The target is a metal-binding protein from Halobacteriales: MSFGDRPLRDRPIPYCMRKQELVYLHGLLRQIREYYEREHGEPVQTPGYDTCDVSPTAIHRSKADQEEAVLTLLAELTESMEGRHQMSPDAD

The starting binder is a nanobody, numbered sequentially along its chain: EVQLVESGGGLVQPGRSLTLSCAASGFTVSKAVMGWYRQAPGKQRELVAARLPGFKYYADSVKGRFTISRDNAKNSIYLQMNSLRPEDTALYYCAAYDNTSRMMYWGQGTQVTVSS

All structures and binding outcomes here are computed predictions, with no assay behind them.

Q: Evaluate Tyr57→Leu/Tyr105→Phe against the starting nanobody, our first baseline: better binder, worse binder, or equivalent?

A: A worse binder, by prediction. The binder's Tyr57, in CDR2, rests against Ile32 and Tyr35 on a target helix, while Tyr105, in CDR3, has no lasting contact. The variant cannot be placed reliably on the target. Losing the ring at 57 is the likelier cause, but the two changes are not separated here.

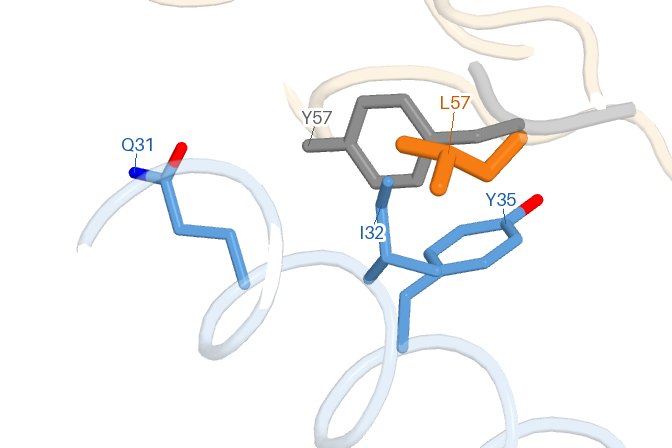
Tyr57→Leu, with the old side chain in gray, the new one in orange, and target residues Gln31, Ile32 and Tyr35 in blue. The close-ups each come from a single predicted structure, whose polar contacts are dashed; a bond that most other predictions lack is treated as absent in the text.

Q: Does the Tyr105→Leu variant bind more tightly or more loosely than the baseline?

A: Neither; it is predicted to bind about as well. Neither side chain engages the target steadily, and a lost contact between the binder's Met103 and target Cys16 has no evident cost. Position 105 seems not to need a ring. The baseline keeps its tyrosine.

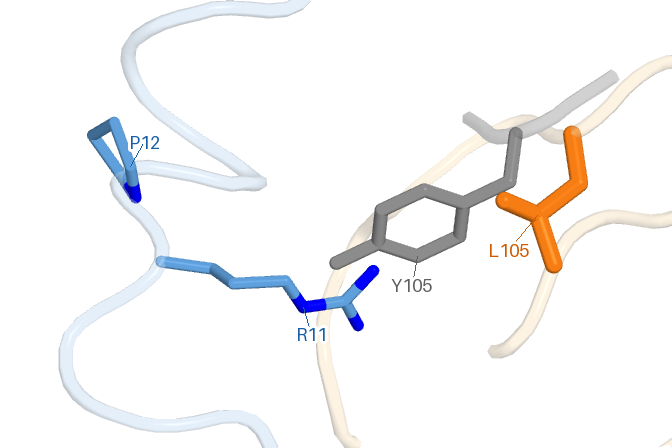
Tyr105→Leu, shown with target Arg11 and Pro12.

Q: Would Tyr57→Ile disrupt binding to the target?

A: Yes, predicted binding is severely disrupted. With this change alone, no dependable bound arrangement emerges. Isoleucine is hydrophobic, but it branches close to the backbone and lacks a flat face, so it probably cannot cover target Ile32 and Tyr35 as the ring does.

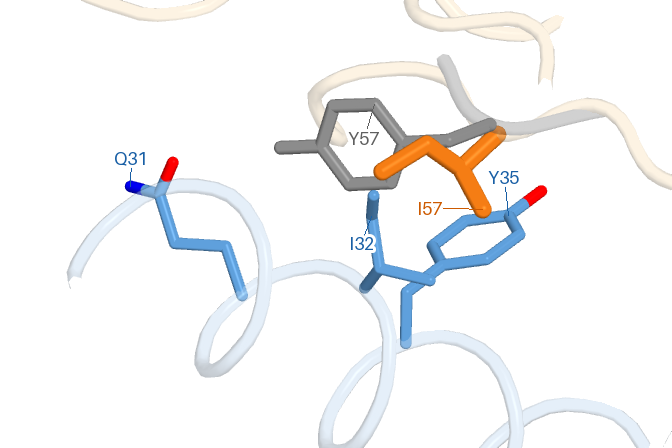
Tyr57→Ile, shown with target Gln31, Ile32 and Tyr35.

Q: Is the effect of Tyr97→Arg on affinity positive, negative, or null?

A: Strongly negative, as computed. Tyr97, in the binder's CDR3, sits against a nonpolar patch formed by target Met17, Leu25 and Leu74. The arginine variant has no trustworthy placement to inspect, but burying a charge among these residues would plausibly be costly.

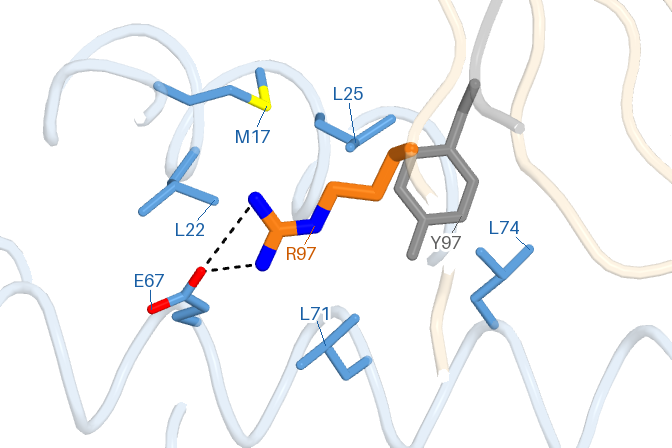
Tyr97→Arg, shown with target Met17, Leu22, Leu25, Glu67, Leu71 and Leu74.

Q: Does Tyr105→Pro make the nanobody bind better?

A: No, it is predicted to bind worse, and its position on the target becomes uncertain. Tyr105 has no stable contact to lose, so contacts do not explain this. Since leucine is tolerated, proline may be distorting CDR3 by restricting the backbone and removing an amide hydrogen.

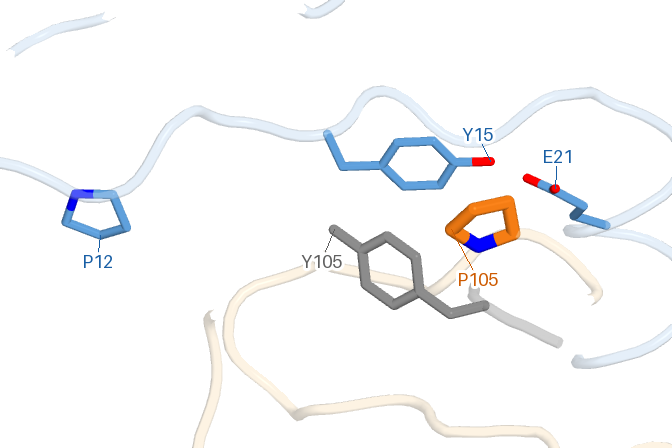
Tyr105→Pro, shown with target Pro12, Tyr15 and Glu21.

Q: I need a binder at least as good as the baseline. Does Gly54→Asn/Tyr57→Phe clear that bar?

A: Yes, and it is predicted to surpass it. Phe57 keeps the ring against target Ile32 and Tyr35 and adds Gln31. Also in CDR2, Gly54 grazes target His85 and Asp90, whereas Asn54 grazes Glu82. The binder's Arg51 loses its salt bridge to target Asp90. A less polar ring may suit the helix, but neither change can take the credit alone. Both enter the baseline.

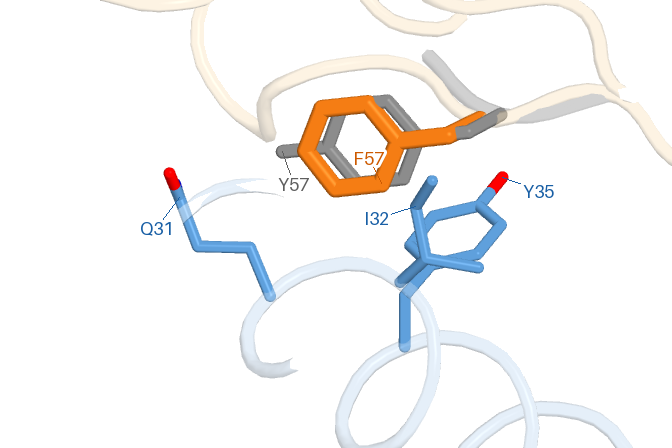
Tyr57→Phe, shown with target Gln31, Ile32 and Tyr35.

Q: Evaluate Met103→Phe: better binder, worse binder, or equivalent?

A: Equivalent, by prediction. This CDR3 position stays against target Cys16 and Met17 and trades Tyr15 for Arg11. The target loop appears to accept either hydrophobic side chain, and Met103 stays.

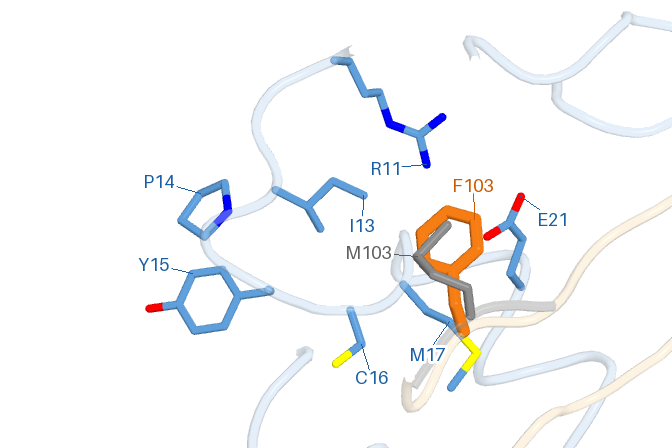
Met103→Phe, shown with target residues including Arg11, Tyr15, Cys16 and Met17.

Q: Could you tell me whether Arg51→Tyr binds more tightly or more loosely than the baseline?

A: Far more loosely, in the prediction. In this baseline the binder's Arg51, in CDR2, only brushes target Ala91 and Asp92, and the tyrosine variant finds no convincing placement. Such light contacts do not explain so large a loss, though the positive charge may matter near the target's acidic tail.

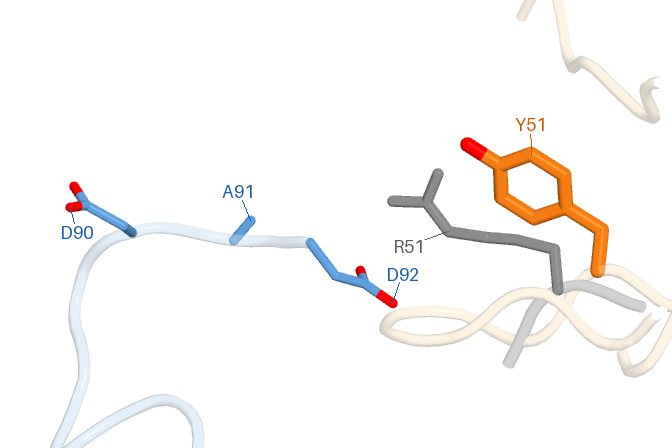
Arg51→Tyr, shown with target Asp90, Ala91 and Asp92.

Q: Would Asn99→His disrupt binding to the target?

A: Yes, modelled binding weakens. Asn99, in CDR3, lies against target Leu74, while histidine holds no regular contact. The larger, stiffer ring may not fit where the small amide does.

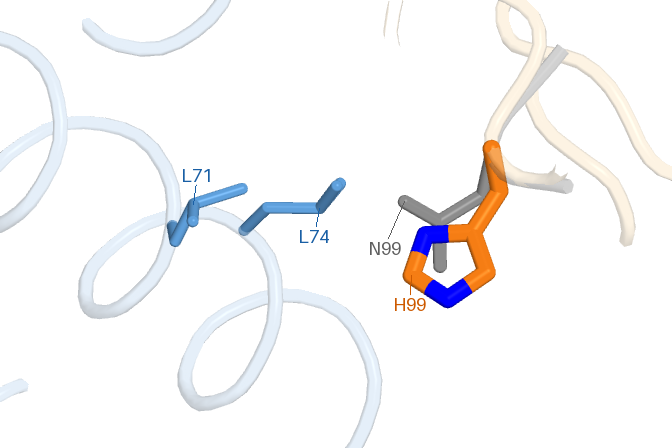
Asn99→His, shown with target Leu71 and Leu74.

Q: Is the effect of Tyr58→Arg on affinity positive, negative, or null?

A: Null, as computed. Either residue at this CDR2 position only skims target Tyr35. The binder shifts, bringing its Ala50 against target Leu28 and taking its Lys63 off target Tyr35. These differences may offset each other, and the baseline keeps Tyr58.

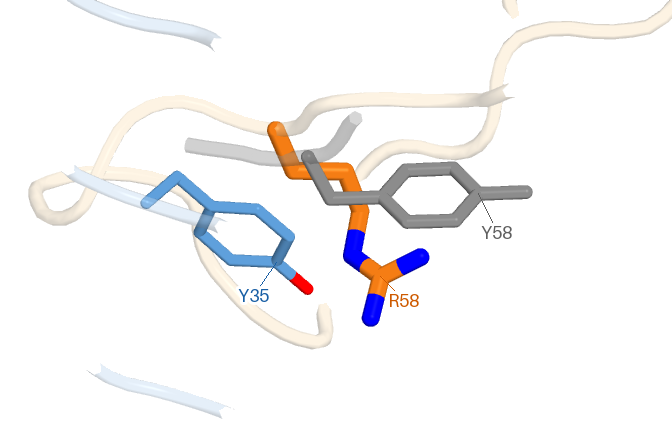
Tyr58→Arg, shown with target Tyr35.

Q: Does Pro53→Arg make the nanobody bind better?

A: Yes, predicted binding rises sharply. Pro53, in CDR2, has no consistent contact in the baseline, whereas arginine lies along target Met81 and forms a salt bridge with Glu82. Its long nonpolar stem and charged tip seem well matched to these neighbours on a helix, and removing proline may also relax the loop.

Elsewhere, the binder's Val33 gains target Leu25 and Leu29, and its Tyr37 gains target Tyr24. Its Leu52 and Phe55 let go of target Ile32 and Tyr35, respectively. The benefit may therefore extend beyond one side chain. Arg53 joins the baseline.

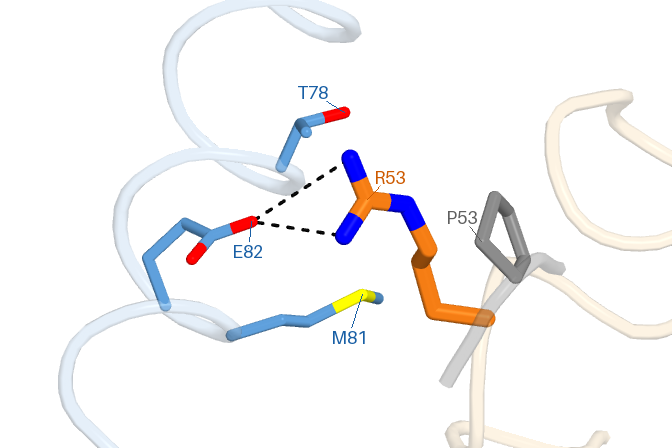
Pro53→Arg, shown with target Thr78, Met81 and Glu82.

Q: I need to at least match the baseline. Does Phe57→Leu clear that bar?

A: No, it is predicted to fall far short. Leucine still meets target Ile32 and Tyr35 but no longer reaches Gln31. The binder's Val33, Tyr37 and Ala50 also lose target Leu29, Leu28 and Ile32, respectively. Together with the earlier leucine and isoleucine variants, this suggests that a ring at 57 helps seat the binder along the helix.

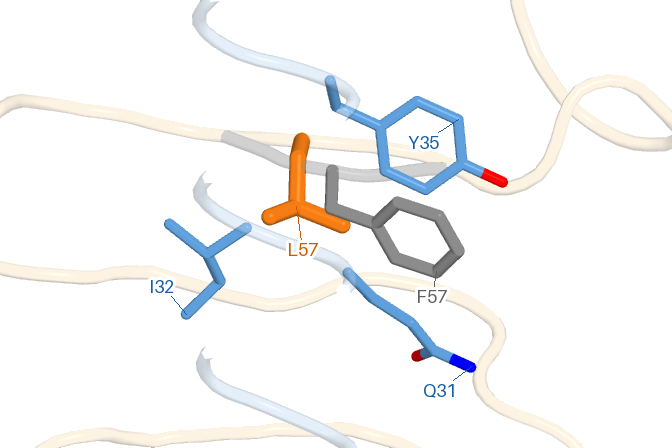
Phe57→Leu, shown with target Gln31, Ile32 and Tyr35.

Q: Evaluate Phe55→Trp: better binder, worse binder, or equivalent?

A: A better binder, by prediction. Phe55, in CDR2, nestles against target Ile32, Tyr36 and Met81. Tryptophan keeps these and extends to Val44 and Arg84. Its larger ring system probably fills this mostly hydrophobic site more fully, outweighing a lost contact between the binder's Leu52 and target Leu77. Trp55 is carried forward.

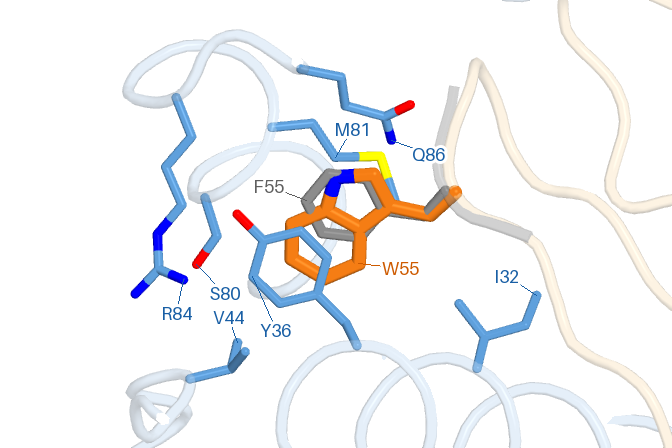
Phe55→Trp, shown with target residues including Ile32, Tyr36, Val44, Met81 and Arg84.

Q: With Arg53 and Trp55 in place, does Arg51→Tyr bind more tightly or more loosely than the baseline?

A: Far more loosely again, as modelled. Here Arg51 has a salt bridge to target Asp90, and tyrosine offers no lasting contact in its place. The binder's Tyr37 also loses target Tyr24, and a new salt bridge from its Asp60 to target Arg38 does not rescue the variant. This strengthens the case for a positive charge at 51.

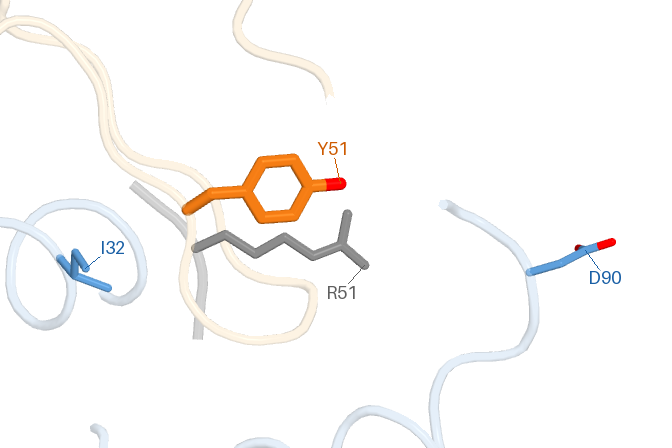
Arg51→Tyr, shown with target Ile32 and Asp90.

Q: Would Arg51→Ile/Trp55→Phe disrupt binding to the target?

A: Yes, the predicted disruption is large. Ile51 gives up the salt bridge to target Asp90, while Phe55 holds target Tyr36 and Met81 but loses Ile32, Val44 and Arg84. The binder's Val33 and Tyr37 also lose packing on the helix around target Leu28, although its Leu52, Arg53 and Tyr97 gain target Thr78, Glu82 and Leu71, respectively. Both changes probably hurt, in unknown proportions.

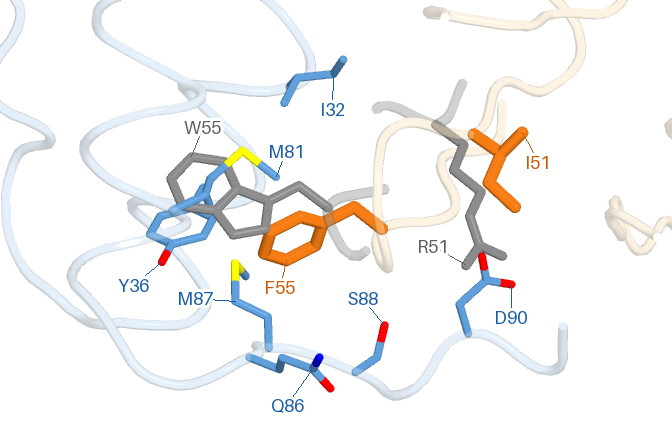
Arg51→Ile/Trp55→Phe, shown with target residues including Ile32, Tyr36, Met81 and Asp90.

Q: Is the effect of Arg102→Lys on affinity positive, negative, or null?

A: Null, in the prediction. Arg102, in CDR3, makes only glancing contact with target Tyr15, Met17 and Leu71, and lysine does the same with Tyr15 and Met17. The binder's Met104 loses target Tyr24 without apparent penalty. A change that preserves charge at the edge of the interface seems to matter little, and Arg102 stays.

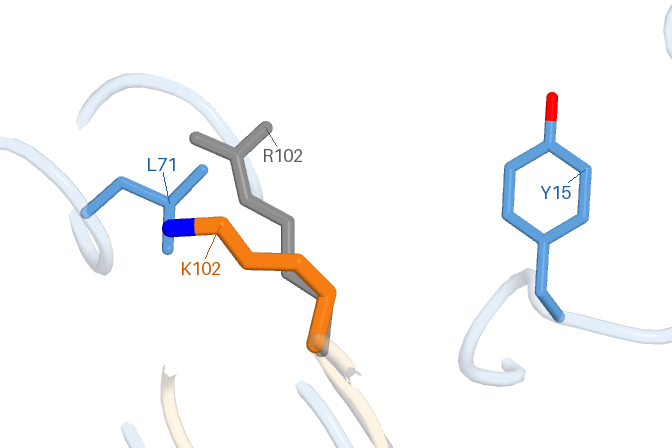
Arg102→Lys, shown with target Tyr15 and Leu71.

Q: Does Trp55→Tyr/Met103→Asn make the nanobody bind better?

A: No, it is expected to bind worse. Tyr55 keeps target Ile32, Tyr36 and Met81, adds Leu77 and hydrogen-bonds to Ser80, but gives up Val44 and Arg84. Met103 presses on target Cys16, whereas Asn103 only brushes Cys16 and Met17. The binder's Leu52 regains target Leu77. Reduced hydrophobic surface at either changed position could be responsible, and neither change is kept.

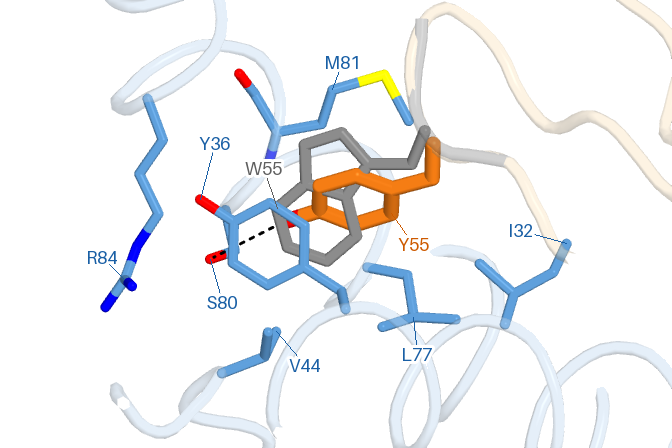
Trp55→Tyr, shown with target Ile32, Tyr36, Val44, Leu77, Ser80, Met81 and Arg84.

The best design overall carries Pro53→Arg/Gly54→Asn/Phe55→Trp/Tyr57→Phe. Its interface is modelled with confidence, and it is predicted to bind far better than the start: EVQLVESGGGLVQPGRSLTLSCAASGFTVSKAVMGWYRQAPGKQRELVAARLRNWKFYADSVKGRFTISRDNAKNSIYLQMNSLRPEDTALYYCAAYDNTSRMMYWGQGTQVTVSS

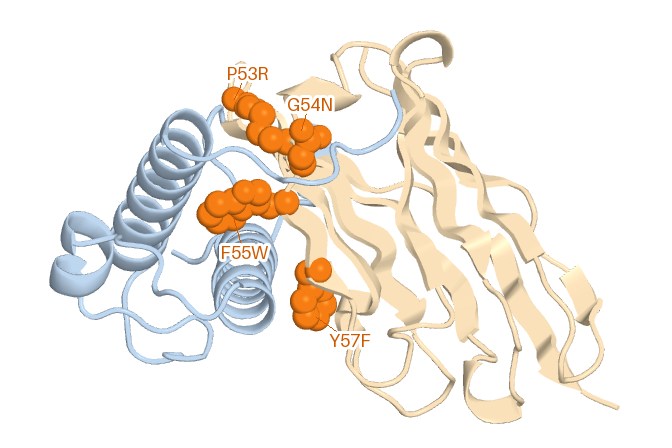
The whole final complex, with the target in pale blue, the binder in pale orange, and side chains that differ from the start as orange spheres.

The predictions favor a binder that covers the target's hydrophobic helical surfaces with aromatic rings and offers positive charge to nearby acidic residues. In CDR2, that means tryptophan at 55, spanning target Ile32, Tyr36, Val44, Met81 and Arg84, and a ring at 57 against target Gln31, Ile32 and Tyr35. Arginine is favored at 51, near target Asp90, and at 53, where the final model retains packing on target Met81 but not the salt bridge to Glu82. Asn54 is retained, though its own contribution is unknown.

In CDR3, the predictions favor Tyr97 on the patch of target Met17, Leu25 and Leu74, with the compact Asn99 beside it. The binder's Val33, Tyr37, Leu47, Ala50, Met104 and Trp106 extend the packing along the helix bearing target Tyr24 and Leu28. There is some freedom at binder positions 58, 102, 103 and 105, which accept arginine, lysine, phenylalanine and leucine, respectively, without predicted gain. The changes to avoid are an aliphatic side chain at 57, a smaller ring at 55, an uncharged replacement for Arg51, arginine at 97, histidine at 99, and proline at 53 or 105.